A minibinder against a zinc finger DksA/TraR C4-type domain-containing protein

The target was a zinc finger DksA/TraR C4-type domain-containing protein from the Terrabacteria group.

Target sequence: MSSEENEMLDSQFIEHNKQKLHEEQARLLQDMALFKESLKSEVDIDIEEGDPEIIEREKSATILETLEVKLAAIEHALKITDAGQYGICERCGAEIPRERLEVKPEATLCIKCQADVERMLRRGQSPQRTRWHFPEE

Starting binder: SSKVEREIKRRFYILMRRLKRAVPLNPLDKVKVARYLGIKMLEITKEIAKKHGLPPKKYRKLVEKMYRKYAKELAKINQ

Structure prediction before any mutation:
Amino acid sequence: MSSEENEMLDSQFIEHNKQKLHEEQARLLQDMALFKESLKSEVDIDIEEGDPEIIEREKSATILETLEVKLAAIEHALKITDAGQYGICERCGAEIPRERLEVKPEATLCIKCQADVERMLRRGQSPQRTRWHFPEE
Amino acid sequence: SSKVEREIKRRFYILMRRLKRAVPLNPLDKVKVARYLGIKMLEITKEIAKKHGLPPKKYRKLVEKMYRKYAKELAKINQ
Repeated sequence: MSSEENEMLDSQFIEHNKQKLHEEQARLLQDMALFKESLKSEVDIDIEEGDPEIIEREKSATILETLEVKLAAIEHALKITDAGQYGICERCGAEIPRERLEVKPEATLCIKCQADVERMLRRGQSPQRTRWHFPEE
Repeated sequence: SSKVEREIKRRFYILMRRLKRAVPLNPLDKVKVARYLGIKMLEITKEIAKKHGLPPKKYRKLVEKMYRKYAKELAKINQ
């Protein structure tokens, strides 16, 4: 019974990882909210005159950017999950290995396609042309 | 139009500066950073184009060109 499912993710694994993604999303949103509130207090102190205070603001903005990158990755993985495509490489359609998803629940590319995309990016190539479509609003 | 394009590029530069600092602080994989970069560049372009009553599609080639340049720079960090 289990050998056949080694090639496919079972529903318990998918549901477990979906829960992990939701928990991480909630944690990131909470961290971002608290960090944004802390940043507002520093601005109210009106300490923009010194170079050290400008450097501190840049570090804070950098930390926020890091959180936003992580959040965008989680949101993308949740969209794929909601479409019933969790565990399927979004580029080549192959199954993503269970052990990869155990380490990176948010992964949407198999290791091969991840490396291919990274290589294309280093060469100044765009791996996906459809991404330049502006979202409707 | 040249003024709008310059405003868009300035916002891209600020975003890129912050991403260059963010990548070393966290072992973020290159694909996630590049995807985020593309999303934000489109949002910035849409915001500024709409602010000036212009269609965002007018700046599609600018976004493509700047994305390839910046994604390449980010992909070389932390190899």

All structures and binding outcomes described here were computed, not measured.

The first step put p.Lys40Glu and p.Lys57Ala into the starting binder, the initial template. Lys40, in helix 2, had grazed target Glu68, and Lys57, in helix 3, target Phe134. The change seemed to hurt predicted binding badly, leaving no reliable pose. A glutamate beside target Glu68 may have been repelled, but neither mutation was tested alone.

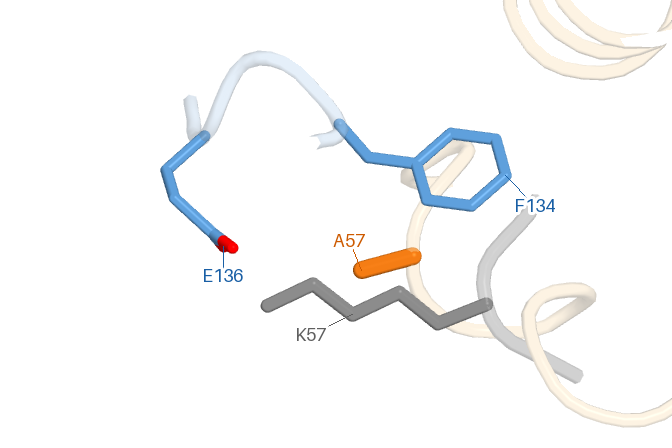
The p.Lys57Ala site with target Phe134 and Glu136 (old side chain gray, new orange, target residues blue). The close-ups each come from a single predicted structure, whose polar contacts are dashed; the description keeps to bonds found in a majority of the models.

Next came p.Ala75Phe in helix 3, where the alanine lay against target Leu121 and Arg122. Following this mutation, the binder was predicted to bind more weakly. The ring kept those partners and reached target Glu118, but contacts shifted elsewhere, and binder Leu42 left target Trp132. That rearrangement may have outweighed the local gain in this background.

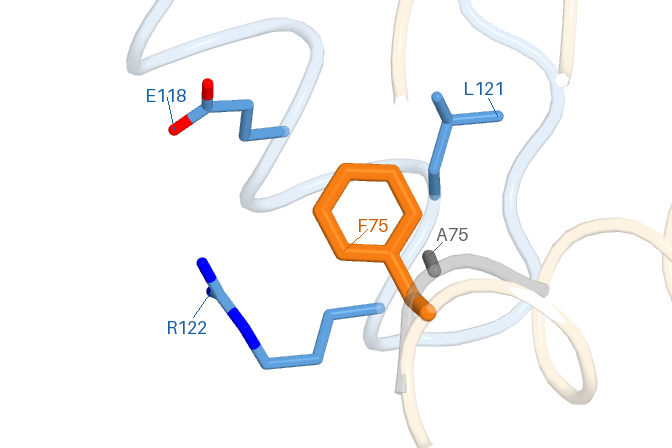
The p.Ala75Phe site with target Glu118, Leu121 and Arg122.

In helix 2, p.Arg35Tyr replaced an arginine that rested on target His76 and formed a salt bridge with target Glu90. Our model estimated that it boosted binding, and this design became the template. Tyr35 packed against target Ala72 and His76 and hydrogen-bonded to the histidine, while binder Asn26 gained a hydrogen bond to target Thr66. A flat ring probably suited this helical surface better than a flexible, charged chain.

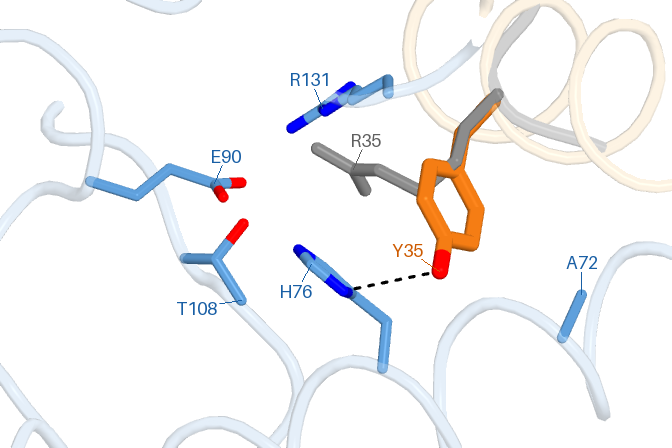
The p.Arg35Tyr site with target Ala72, His76 and Glu90.

The next mutation, p.Ala71Ser, altered a helix 3 alanine that only brushed target Leu121. For this binder, it was roughly neutral in predicted binding and was not kept. Serine made the same glancing contact, so its hydroxyl apparently added nothing useful.

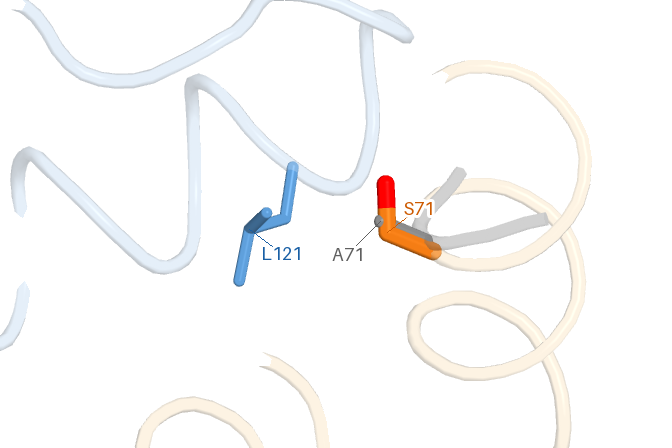
The p.Ala71Ser site with target Leu121.

Then p.Arg18Tyr was paired with p.Asp29His. Arg18, in helix 1, lay on target Ala61 and Glu65. Asp29, in the following loop, formed a salt bridge with target Lys104 and a hydrogen bond with target Gln114, close to the like charge of target Glu118. Introduced into the binder, the pair gave a severely compromised predicted affinity. No dependable pose emerged; losing the aspartate's polar links is one possible cause, inseparable here from adding the tyrosine.

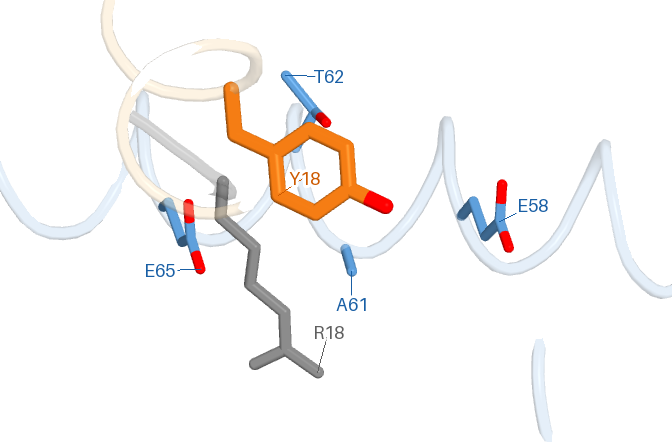
The p.Arg18Tyr site with target Glu58, Ala61, Thr62 and Glu65.

Another step combined p.Leu28Met, at a loop residue touching target Thr66 and Lys70, with p.Ala34Pro, at a helix 2 residue touching target Leu121. In predicted binding, these made the binder far inferior to the template. Met28 met target Val69 and Lys70, and Pro34 still met target Leu121, but binder Lys46 and Pro56 came off target Phe134. Proline lacks the amide hydrogen a helix relies on and may have distorted helix 2, though the methionine could also have contributed.

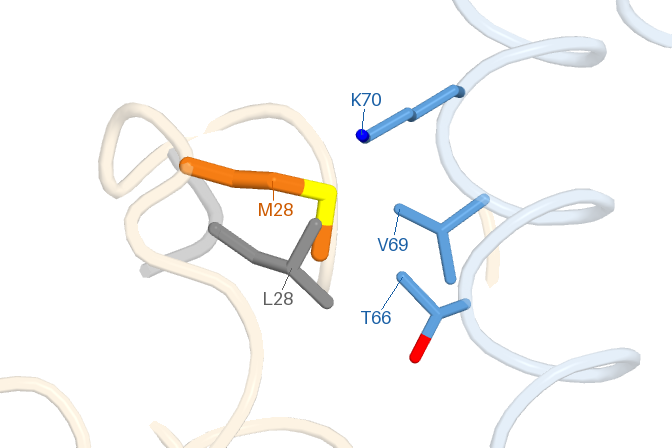
The p.Leu28Met site with target Thr66, Val69 and Lys70.

The mutations p.Val31Arg and p.Lys72Val followed. Val31, in helix 2, sat against target Gln114 and Val117, and Lys72, in helix 3, against target Arg123 and Gly124. The change seemed to hurt greatly in the prediction, and the binder could not be placed with confidence. A long, charged arginine may not have fitted the valine's space, although the loss at position 72 might matter too.

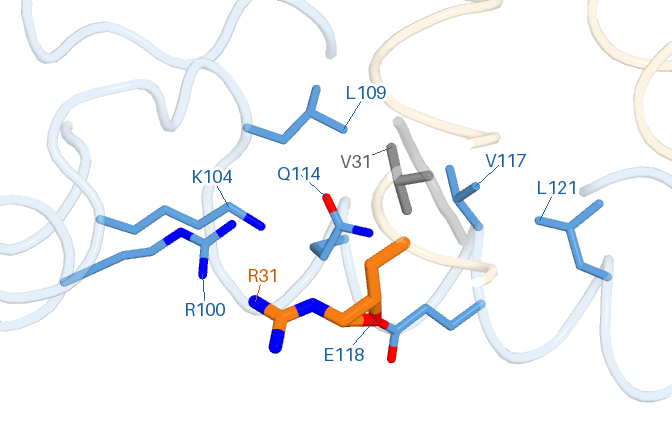
The p.Val31Arg site with target Leu109, Gln114, Val117 and Glu118.

With p.Tyr35Phe, the ring lying on target Ala72 and His76 lost the hydroxyl that bonded to the histidine. Following this mutation, the binder was expected to bind about as strongly as before, and the template kept tyrosine. Phe35 retained both packing partners and added target Arg131, suggesting that the ring mattered more than the hydrogen bond.

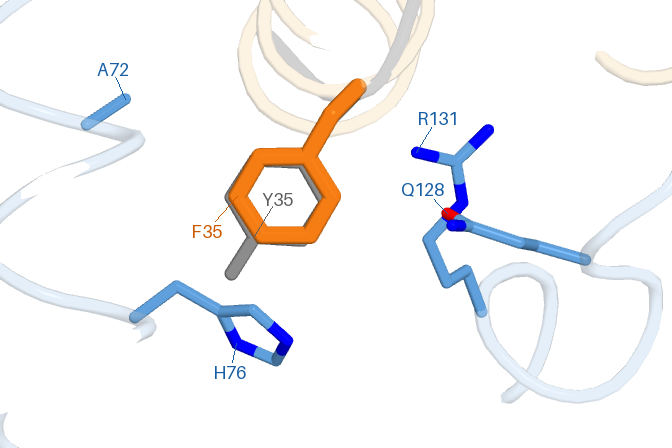
The p.Tyr35Phe site with target Ala72, His76 and Arg131.

Next were p.Val33Thr and p.Arg60Met. Val33, in helix 2, just reached target Val69, while Arg60, in helix 3, leaned on target Phe134. Our model estimated that the pair sharply diminished binding. Without a trustworthy pose, there were no new contacts to explain why.

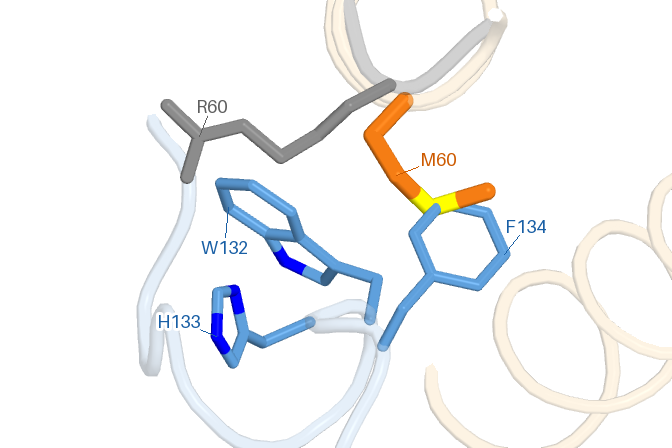
The p.Arg60Met variant laid onto the earlier design's pose, with target Trp132, His133 and Phe134.

Further along helix 3, p.Val63Met lengthened a side chain in marginal contact with target Phe134. For this binder, it was predicted to hinder binding severely. No convincing complex resulted; possibly the longer chain disturbed how the target's nearby aromatic residues settled against the helix.

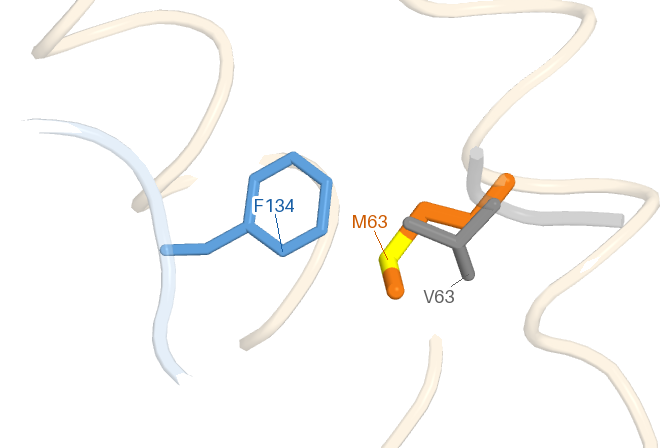
The p.Val63Met site with target Phe134.

The following step joined p.Leu28Ile to p.Glu64Pro. The loop leucine had touched target Thr66 and Lys70, and the helix 3 glutamate target Trp132. Introduced together, they gave a compromised computed affinity. Ile28 kept only target Thr66, and Pro64 had no consistent partner. Lost packing or a proline-strained helix could each account for the decline.

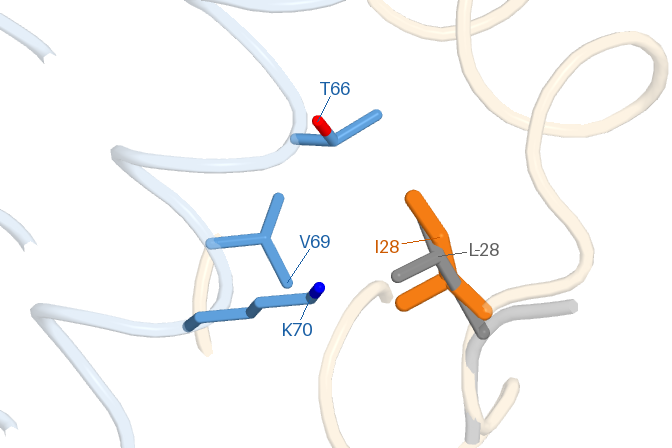
The p.Leu28Ile site with target Thr66, Val69 and Lys70.

Helix 3 then received p.Arg60Asn and p.Ala75Phe, where the arginine had rested on target Phe134 and the alanine on target Leu121 and Arg122. In terms of modelled binding, the pair made the binder superior to the template, and both mutations were carried forward alongside Tyr35. Asn60 packed against target His133 and Phe134 and hydrogen-bonded to the latter's backbone and to target Glu136. Phe75 again covered target Glu118, Leu121 and Arg122, while binder Tyr35 and Ile39 picked up target Trp132. The short amide may have helped anchor the target's C-terminal loop. However, Asn60 was never tried alone, and Phe75 had been unfavorable in the starting binder, so the credit belongs to the combination in this background.

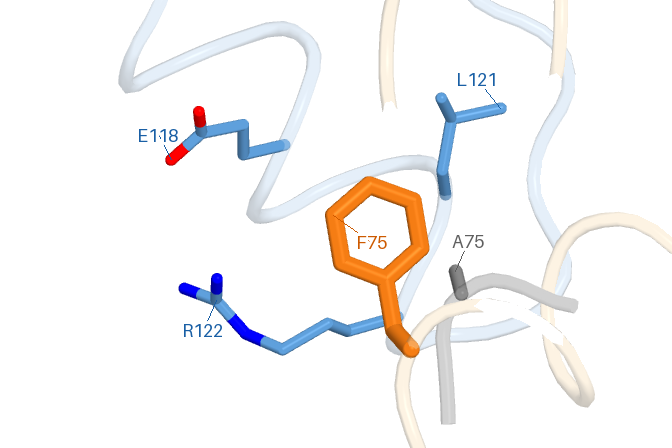
The p.Ala75Phe site with target Glu118, Leu121 and Arg122.

On this template, p.Lys57Arg was combined with p.Val63Met. Lys57 had skimmed the target from Phe134 to Glu137, and Val63 now lay against target Trp132. The change seemed to hurt predicted binding. Arg57 formed a salt bridge with target Glu137, but Met63 sat on target Phe134 instead of Trp132. This fitted the earlier suggestion that methionine was too long here, without clearing the arginine.

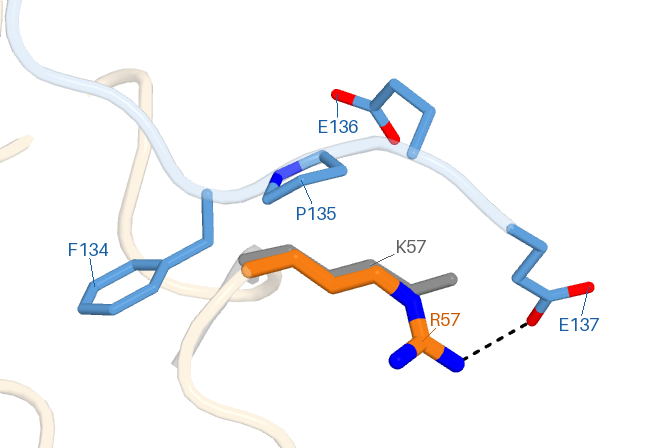
The p.Lys57Arg site with target Phe134, Pro135, Glu136 and Glu137.

The mutation p.Ala71Ser then recurred, with the alanine still at the edge of target Leu121. Following it, the binder was predicted to bind more weakly. Serine's contact remained slight and binder Ala34 regained target Leu121, so the contacts did not explain why a previously neutral mutation now carried a cost.

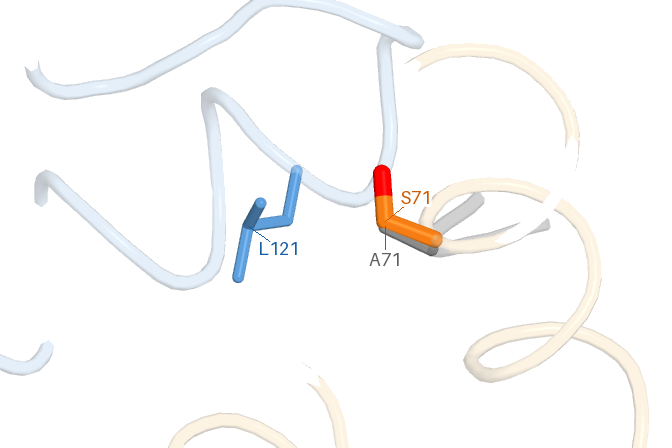
The p.Ala71Ser site beside target Leu121.

Two charge reversals came next, p.Lys32Asp and p.Arg68Glu. Lys32, in helix 2, touched target Ala73 and formed a salt bridge with target Glu106; Arg68, in helix 3, lay on target Gly124 near the similarly charged target Arg129. Our model estimated that binding was essentially unchanged, and the template stood. Binder Asp32 and Asp29 both paired with target Lys104, while binder Glu68 touched target Gly124 and Ser126. The new salt bridges may have offset placing Asp32 near the acidic target Glu106.

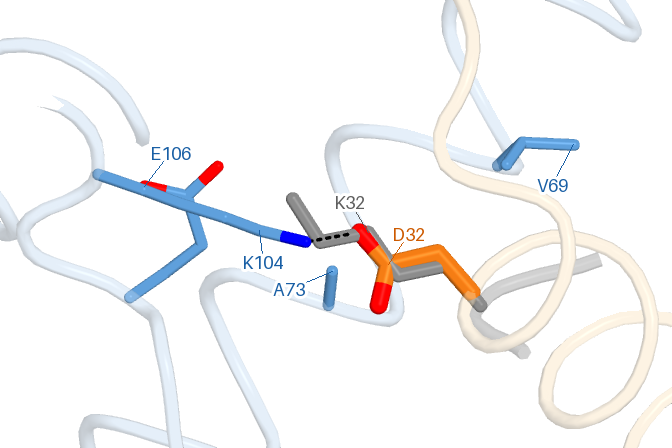
The p.Lys32Asp site with target Ala73, Lys104 and Glu106.

In helix 2, p.Tyr36Leu replaced a tyrosine that spanned target Glu65, Glu68, Val69 and Ala72 and hydrogen-bonded to both glutamates. For this binder, the mutation greatly hindered predicted binding. Leu36 reached only target Glu68 and Val69, and a new salt bridge from binder Lys40 to that glutamate did not compensate. The site probably needed the ring's breadth, its hydroxyl, or both.

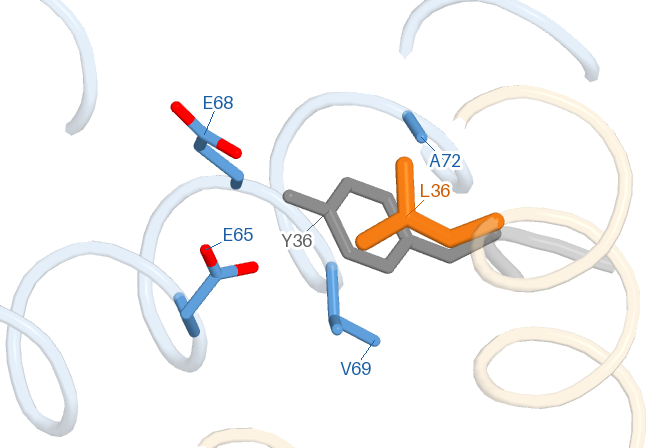
The p.Tyr36Leu site with target Glu65, Glu68, Val69 and Ala72.

Then came p.Asn26Gln, at a loop residue touching target Thr66, and p.Arg68Thr, at the arginine on target Gly124. Introduced into the binder, they left the predicted affinity about the same and were not adopted. Gln26 stayed on target Thr66, and Thr68 met target Ser126. Both positions appeared tolerant of these polar replacements.

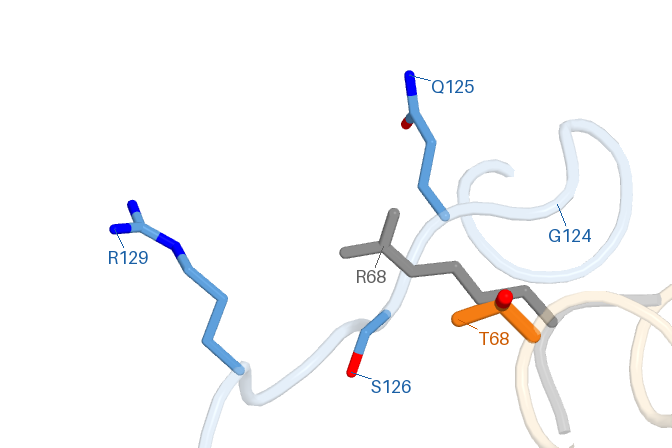
The p.Arg68Thr site with target Gly124, Gln125, Ser126 and Arg129.

The best design overall carried p.Arg35Tyr, p.Arg60Asn and p.Ala75Phe. It was predicted to bind better than the starting binder, with a confidently modelled interface.

Final binder: SSKVEREIKRRFYILMRRLKRAVPLNPLDKVKVAYYLGIKMLEITKEIAKKHGLPPKKYNKLVEKMYRKYAKELFKINQ

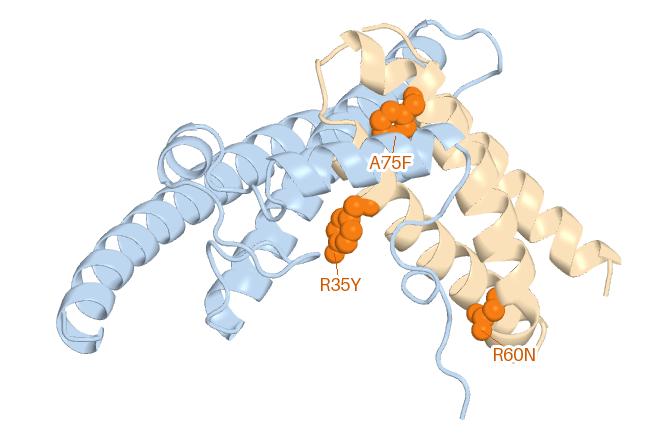
The final complex, with the target pale blue, the binder pale orange, and the side chains from p.Arg35Tyr, p.Arg60Asn and p.Ala75Phe as orange spheres.

Against the target's helical face from Glu65 to His76, the predictions favored neighboring aromatics on binder helix 2: tyrosine at position 36, bonding to the glutamates, and tyrosine or phenylalanine at 35. Nearby, the best design kept a compact Val31 against target Val117, Asp29 bonded to target Gln114, and Leu28 against target Lys70, although these were only ever changed in pairs.

The target's loop residues Trp132 and Phe134 lay on a largely hydrophobic binder surface that included Ile39, Leu42, Val63 and Tyr67. The predictions favored valine over methionine at binder position 63, and a hydrogen-bonding Asn60 together with Phe75 against target Leu121. Binder positions 26, 32 and 68 accepted other polar side chains in the pairs tried. The predictions argued against Leu36, Met63 and Ser71 in the binder, and against Phe75 as the sole mutation. Less certainly, because each came with another mutation, they also disfavored prolines within the binder's helices, arginine at position 31, and a glutamate at position 40 facing target Glu68.